# Side-chain edits in a minibinder against RaiA

The target is the ribosome-associated translation inhibitor RaiA from Fibrobacterota.

Target sequence: MNIQITARHVKASQALKDTLSDELEKLEKYSDKITSCHAILDAEHVDKTVEIVLAVRKKSISAKARAESLGKAADLAVDKIRTQLKRSTERRKNHKPRRSNGGEREQPVEEN

Starting binder sequence: MTEAEILQLQRALVRNFRQFNRRTARLGSSARAERIRFRHTRAFWHQLDRIDEMLEELEERAA

Backbone model:
Amino acid sequence: MNIQITARHVKASQALKDTLSDELEKLEKYSDKITSCHAILDAEHVDKTVEIVLAVRKKSISAKARAESLGKAADLAVDKIRTQLKRSTERRKNHKPRRSNGGEREQPVEEN
Amino acid sequence: MTEAEILQLQRALVRNFRQFNRRTARLGSSARAERIRFRHTRAFWHQLDRIDEMLEELEERAA
Repeated sequence: MNIQITARHVKASQALKDTLSDELEKLEKYSDKITSCHAILDAEHVDKTVEIVLAVRKKSISAKARAESLGKAADLAVDKIRTQLKRSTERRKNHKPRRSNGGEREQPVEEN
Repeated sequence: MTEAEILQLQRALVRNFRQFNRRTARLGSSARAERIRFRHTRAFWHQLDRIDEMLEELEERAA
């Protein structure tokens, strides 16, 4: 998928940008319909913000997080967008983990 | 604690994180596997923030 990272009012280290790109690439595990992703980093205010916008088929989903550092904001934003994407994809697949063998809450580990 | 040493630490951290992600991708998507990945990812972001702080401190001392 196509990933763009835009930094406003801040110099984001290359390590942070590379890591964010890697984390965003992981989202393809949850959907092969992602066409593009745009992450916007902003430090204009006391708090730092990271916003992530995904284009999925013909729709977009977005998440924004605020924290005292770009790393924290990035982590929170990725977590939020992943949750939204997982929820959307799971509804589409209509598949859920199920309990087997007597009511334990463990889920089986998926095979290679 | 030179700048070069800090940058080398940063590169190692990113490399190790990428290796961890490649190895754990084969664990599948169970809730347990996902928690392991998320916890490690959060720890990584904390470490990256600390590295950035170390670089800022070096810059302040040079001023």

All structures and binding changes described here are computational predictions rather than measurements.

## W45→K

The first edit places lysine at W45, on the binder's second helix. In the starting design, which serves as the baseline, this tryptophan lies against target L16, T19, L20, G71, A74 and D75. For the binder carrying W45→K, the predicted association is disfavored relative to the baseline. The mutant cannot be placed reliably on the target, probably because a slender, charged chain is a poor substitute for a broad ring on this largely nonpolar patch.

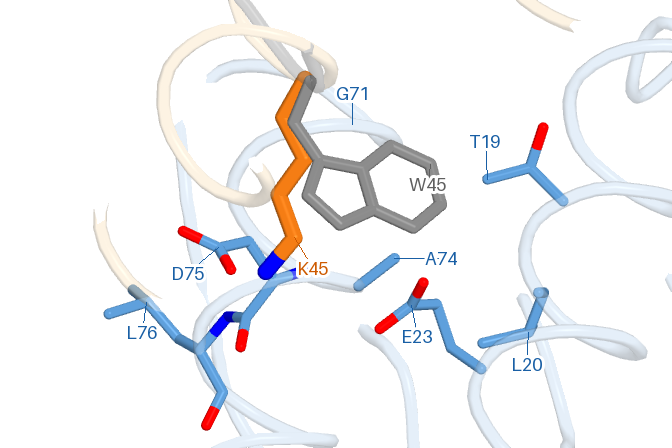
W45→K overlaid on the baseline pose, with the old side chain in gray, the new one in orange and target residues, including T19, L20 and A74, in blue. Here and below, any dashes link polar atoms that lie close in one sampled model; the description keeps to bonds found in a majority of the models.

## S30→T and R42→M

Binder S30 is a loop residue with no lasting target contact, while R42, on the second helix, forms a salt bridge with target D75. Assuming the binder acquires S30→T and R42→M, the complex is expected to be less stable. No dependable binding geometry emerges. Loss of the charge pair is a plausible cause, although the edits are not tested separately.

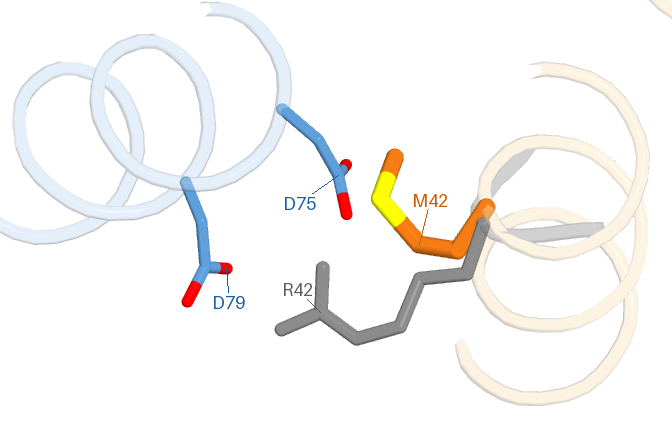
R42→M overlaid on the baseline pose, beside target D75 and D79.

## W45→N

This mutant replaces binder W45, which spans the target helices bearing L16 and A74, with asparagine. W45→N is predicted to be affinity-lowering. Its contacts are uncertain, but a small polar amide presumably leaves much of the patch uncovered. Since asparagine is neutral, lysine's charge is unlikely to be the whole explanation at this position.

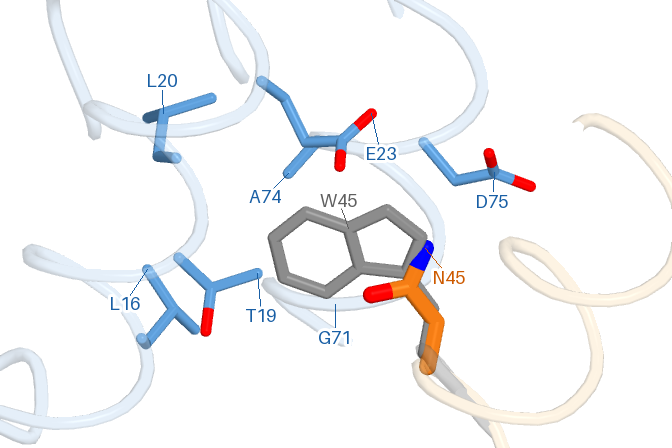
W45→N superimposed on the baseline pose, among target L16, T19, L20 and A74.

## V14→F and R26→Q

Both edits fall on the binder's first helix, where V14 grazes target A15 and T19 and R26 has no consistent partner. With V14→F and R26→Q, the binder is modelled as binding more weakly than the baseline. Its position on the target is unresolved. A phenyl ring may be too bulky for the space around valine, though the glutamine could also contribute.

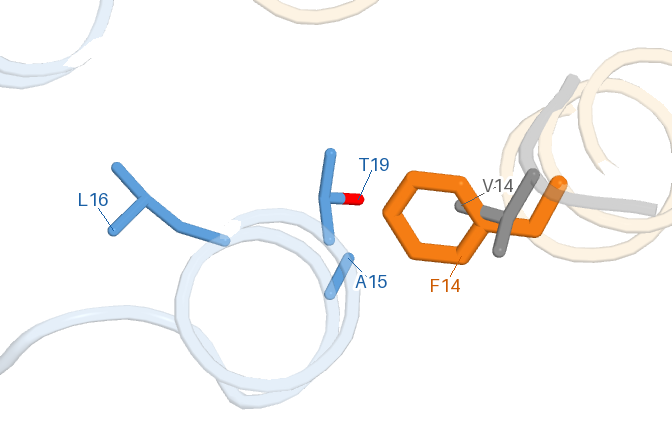
V14→F laid onto the baseline pose, near target A15, L16 and T19.

## D52→Y

Binder D52, on the second helix, makes only marginal contact with S13 in a target loop. For D52→Y, predicted binding to the target is lower. The model settles on no clear arrangement, but a small polar side chain may suit the neighboring serine better than a large ring does.

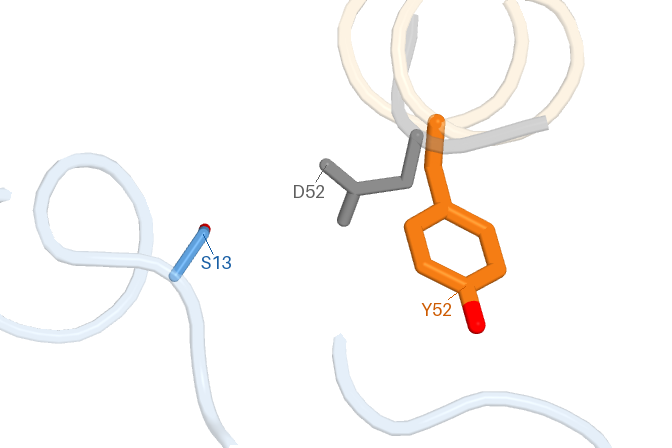
D52→Y overlaid on the baseline pose, next to target S13.

## E34→M

Methionine here replaces binder E34, a second-helix residue that brushes target Y30 and K86. The computed effect of E34→M on the interaction is unfavorable. The mutant has no well-defined placement, and such faint original contacts explain little. The glutamate may offer some longer-range attraction to the target's lysine.

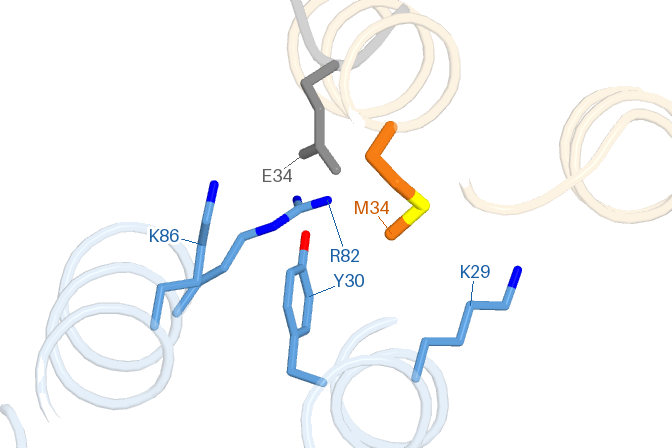
E34→M with target K29, Y30, R82 and K86.

## Q10→I

Binder Q10, on the first helix, rests against target A15. For the binder carrying Q10→I, association is predicted to be less favorable than for the baseline. No trustworthy contacts can be assigned. Although a nonpolar residue might seem a good match for alanine, isoleucine branches close to the backbone and may not reproduce the reach of glutamine.

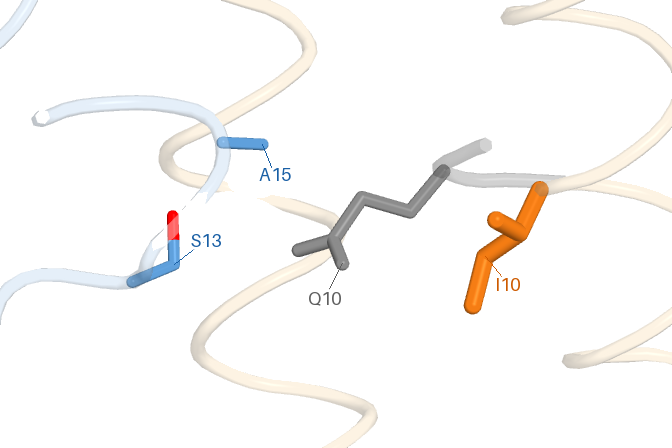
Q10→I with target S13 and A15.

## R18→M

Binder R18 extends from the first helix to form a salt bridge with target D22. If the binder acquires R18→M, the modelled complex becomes less stable. The binding mode is uncertain. Methionine retains a long, flexible chain but cannot pair with aspartate, suggesting that the charge matters in this baseline.

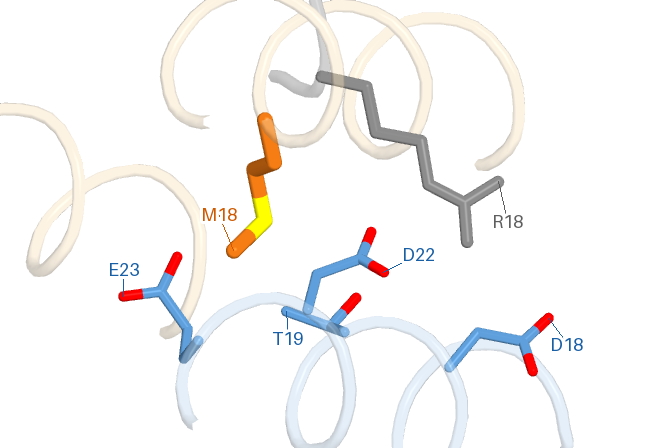
R18→M superimposed on the baseline pose, near target D18, T19, D22 and E23.

## Q10→V

Valine now takes the place of binder Q10 opposite target A15. Q10→V is classed by the prediction as affinity-lowering. As with isoleucine, the complex is poorly defined. The agreement suggests that β-branched, nonpolar residues fit badly here, whether through shape, lost polarity or a weaker tendency to form a helix.

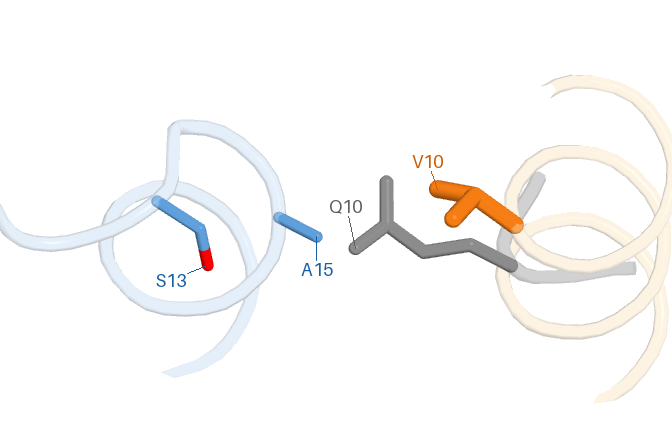
Q10→V laid onto the baseline pose, beside target S13 and A15.

## R26→Y

This edit puts tyrosine at binder R26, a first-helix position without a persistent target contact. The mutant is predicted to bind about as strongly as the baseline and is not carried forward. Tyrosine likewise finds no regular partner, which probably explains the tolerance. Elsewhere, binder D49 gains packing against target G71 and a hydrogen bond to the K72 backbone, without evident benefit.

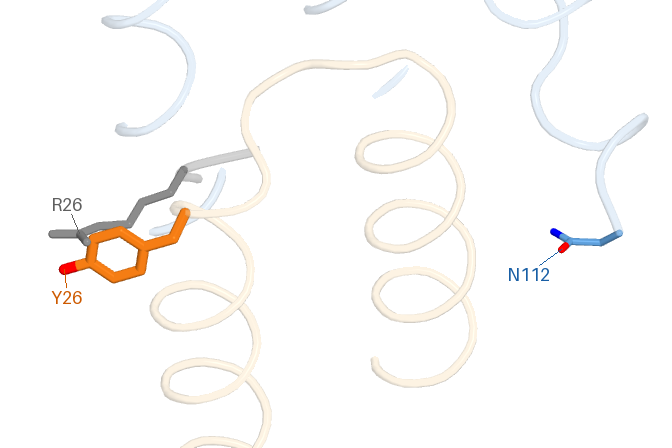
R26→Y with target N112.

## F38→Y

Binder F38, on the second helix, leans against target R82. For F38→Y, computed binding holds roughly steady, and the baseline keeps phenylalanine. The tyrosine only skims target D79 and R82, so its added hydroxyl apparently gains little from these charged neighbors.

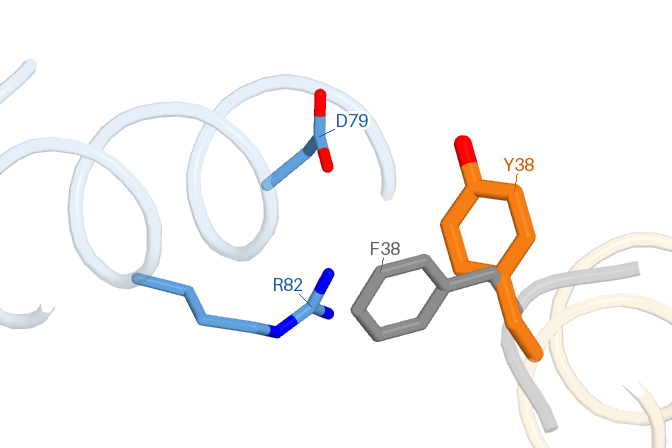
F38→Y with target D79 and R82.

## W45→H

Histidine replaces binder W45 over the target patch around L16, L20 and A74. The predicted effect of W45→H is unfavorable. The mutant lacks a convincing bound arrangement, as do the lysine and asparagine mutants. Aromatic character alone seems insufficient: all three replacements are smaller and more polar than tryptophan, which points to the indole's broad nonpolar surface as the useful feature.

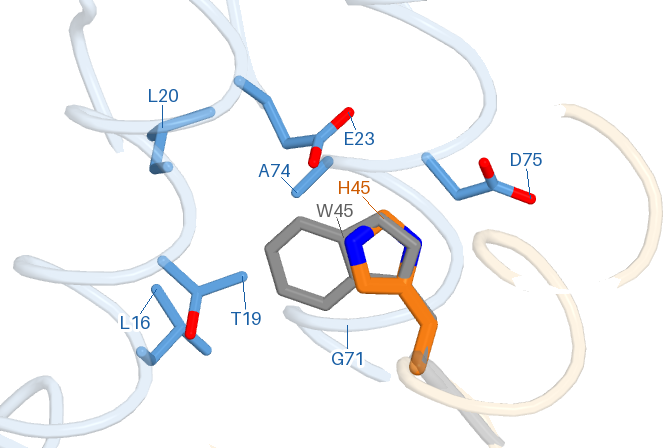
W45→H overlaid on the baseline pose, among target L16, L20, G71 and A74.

## N21→E and D49→E

Binder N21, on the first helix, lies against target K26 and hydrogen-bonds to it. Binder D49, on the second, hydrogen-bonds to target S69 and the G71 backbone. With glutamate at both positions, the modelled association is disfavored relative to the baseline. The new contacts cannot be established. Longer side chains may misalign these hydrogen bonds, despite a possible attraction to K26, but neither edit can be blamed individually.

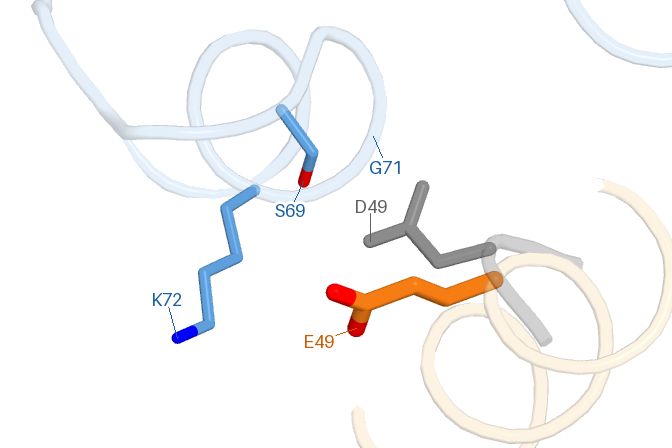
D49→E superimposed on the baseline pose, near target S69, G71 and K72.

## I6→L and F17→R

On the binder's first helix, I6 makes no sustained target contact, while F17 sits against target T19. Assuming the binder acquires I6→L and F17→R, the complex is predicted to be more stable, and this mutant becomes the baseline.

L6 also has no regular partner. R17 forms a salt bridge with target E23 but lies near the like charge of target K26. Binder D49 gains packing against target G71 and a hydrogen bond to the K72 backbone, although the same contacts bring no evident gain with R26→Y. The salt bridge is a tempting explanation, but this mutant alone cannot apportion credit between its edits.

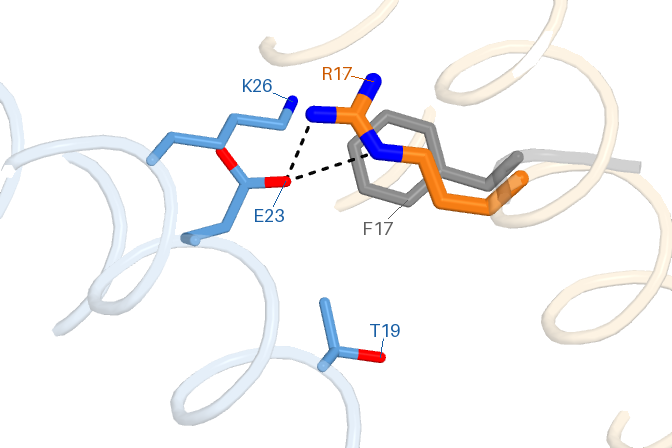
F17→R with target T19, E23 and K26.

## R17→F

This edit restores phenylalanine at binder position 17, giving up the salt bridge to target E23 while retaining L6. R17→F is predicted to be strongly affinity-enhancing, and the mutant becomes the baseline.

The ring lies against both T19 and E23 of the target. It probably covers their nonpolar atoms while avoiding repulsion from K26, a better arrangement than a salt bridge beside a like charge. The binder now differs from the start only by I6→L, so the net gain belongs to leucine, and the preceding mutant appears to improve despite its arginine. Direct contacts do not explain the benefit of L6, though leucine's greater helix propensity is one possibility.

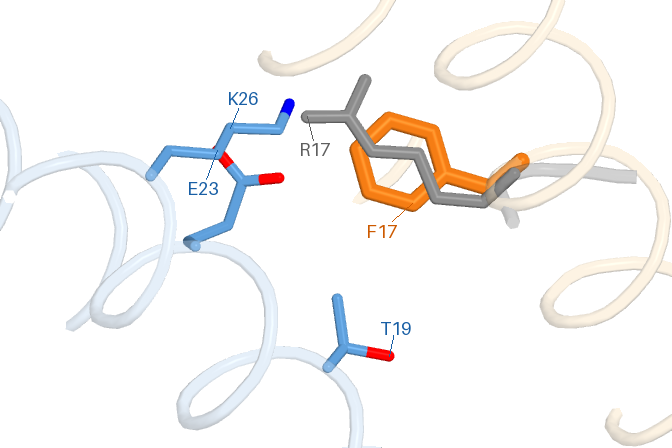
R17→F with target T19, E23 and K26.

## F38→R

Arginine replaces binder F38, which in the current baseline has only a glancing contact with target R82. This binder is predicted to bind more strongly than the baseline, and the edit is kept. R38 forms salt bridges with target D75 and D79 and also lies along D79. These attractions appear to outweigh the nearby positive charge of target R82. The neutral result for tyrosine in the earlier baseline fits this reading, since neither aromatic residue can form such charge pairs.

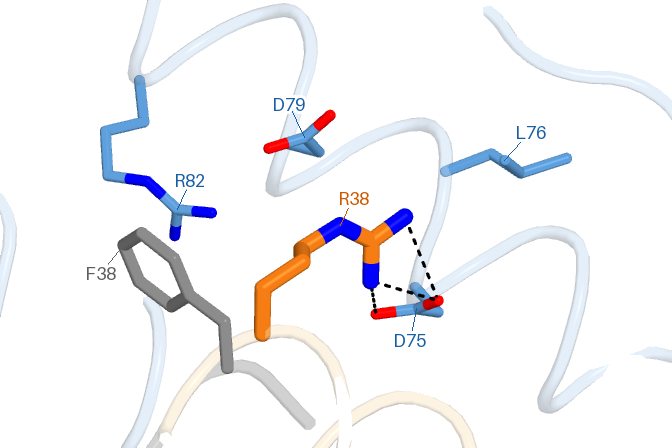
F38→R with target D75, L76, D79 and R82.

## The design carrying I6→L and F38→R

The best design in the series combines I6→L and F38→R. Its predicted binding is far better than that of the start, and its interface is modelled with confidence.

Final binder sequence: MTEAELLQLQRALVRNFRQFNRRTARLGSSARAERIRRRHTRAFWHQLDRIDEMLEELEERAA

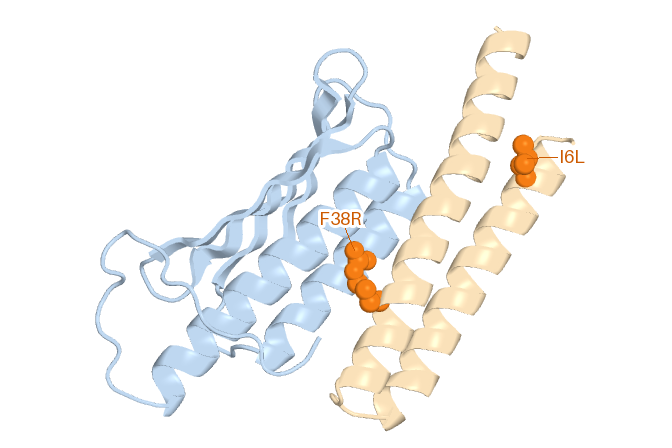
The whole final complex, with the target in pale blue, the binder in pale orange and the side chains from I6→L and F38→R as orange spheres.

## What the predictions favor against RaiA

The predictions favor a nonpolar center built around binder W45, which covers target L16, T19, L20, G71, A74 and D75. Around it, binder F17 and F44 meet target T19, and binder L48 meets target A15 and L16. Leucine is preferred to isoleucine at binder position 6, despite having no stable contact.

Around this center, the favored side chains are polar. Arginine at binder position 38 pairs with target D75 and D79, and binder Q10 rests on target A15. Short side chains supply the hydrogen bonds: binder N21 to target K26, binder D49 to target S69 and the G71 and K72 backbone, and binder D52 to target S13. Binder R18 and R42 are reasonable to retain, although their starting salt bridges are not among the final contacts and R42 is never edited alone.

The predictions argue against smaller polar residues at binder position 45, β-branched residues at 10, arginine at 17, methionine at 18 or 34, and tyrosine at 52. Added bulk at 14 and glutamate at 21 or 49 also warrant caution, though that evidence comes only from paired edits.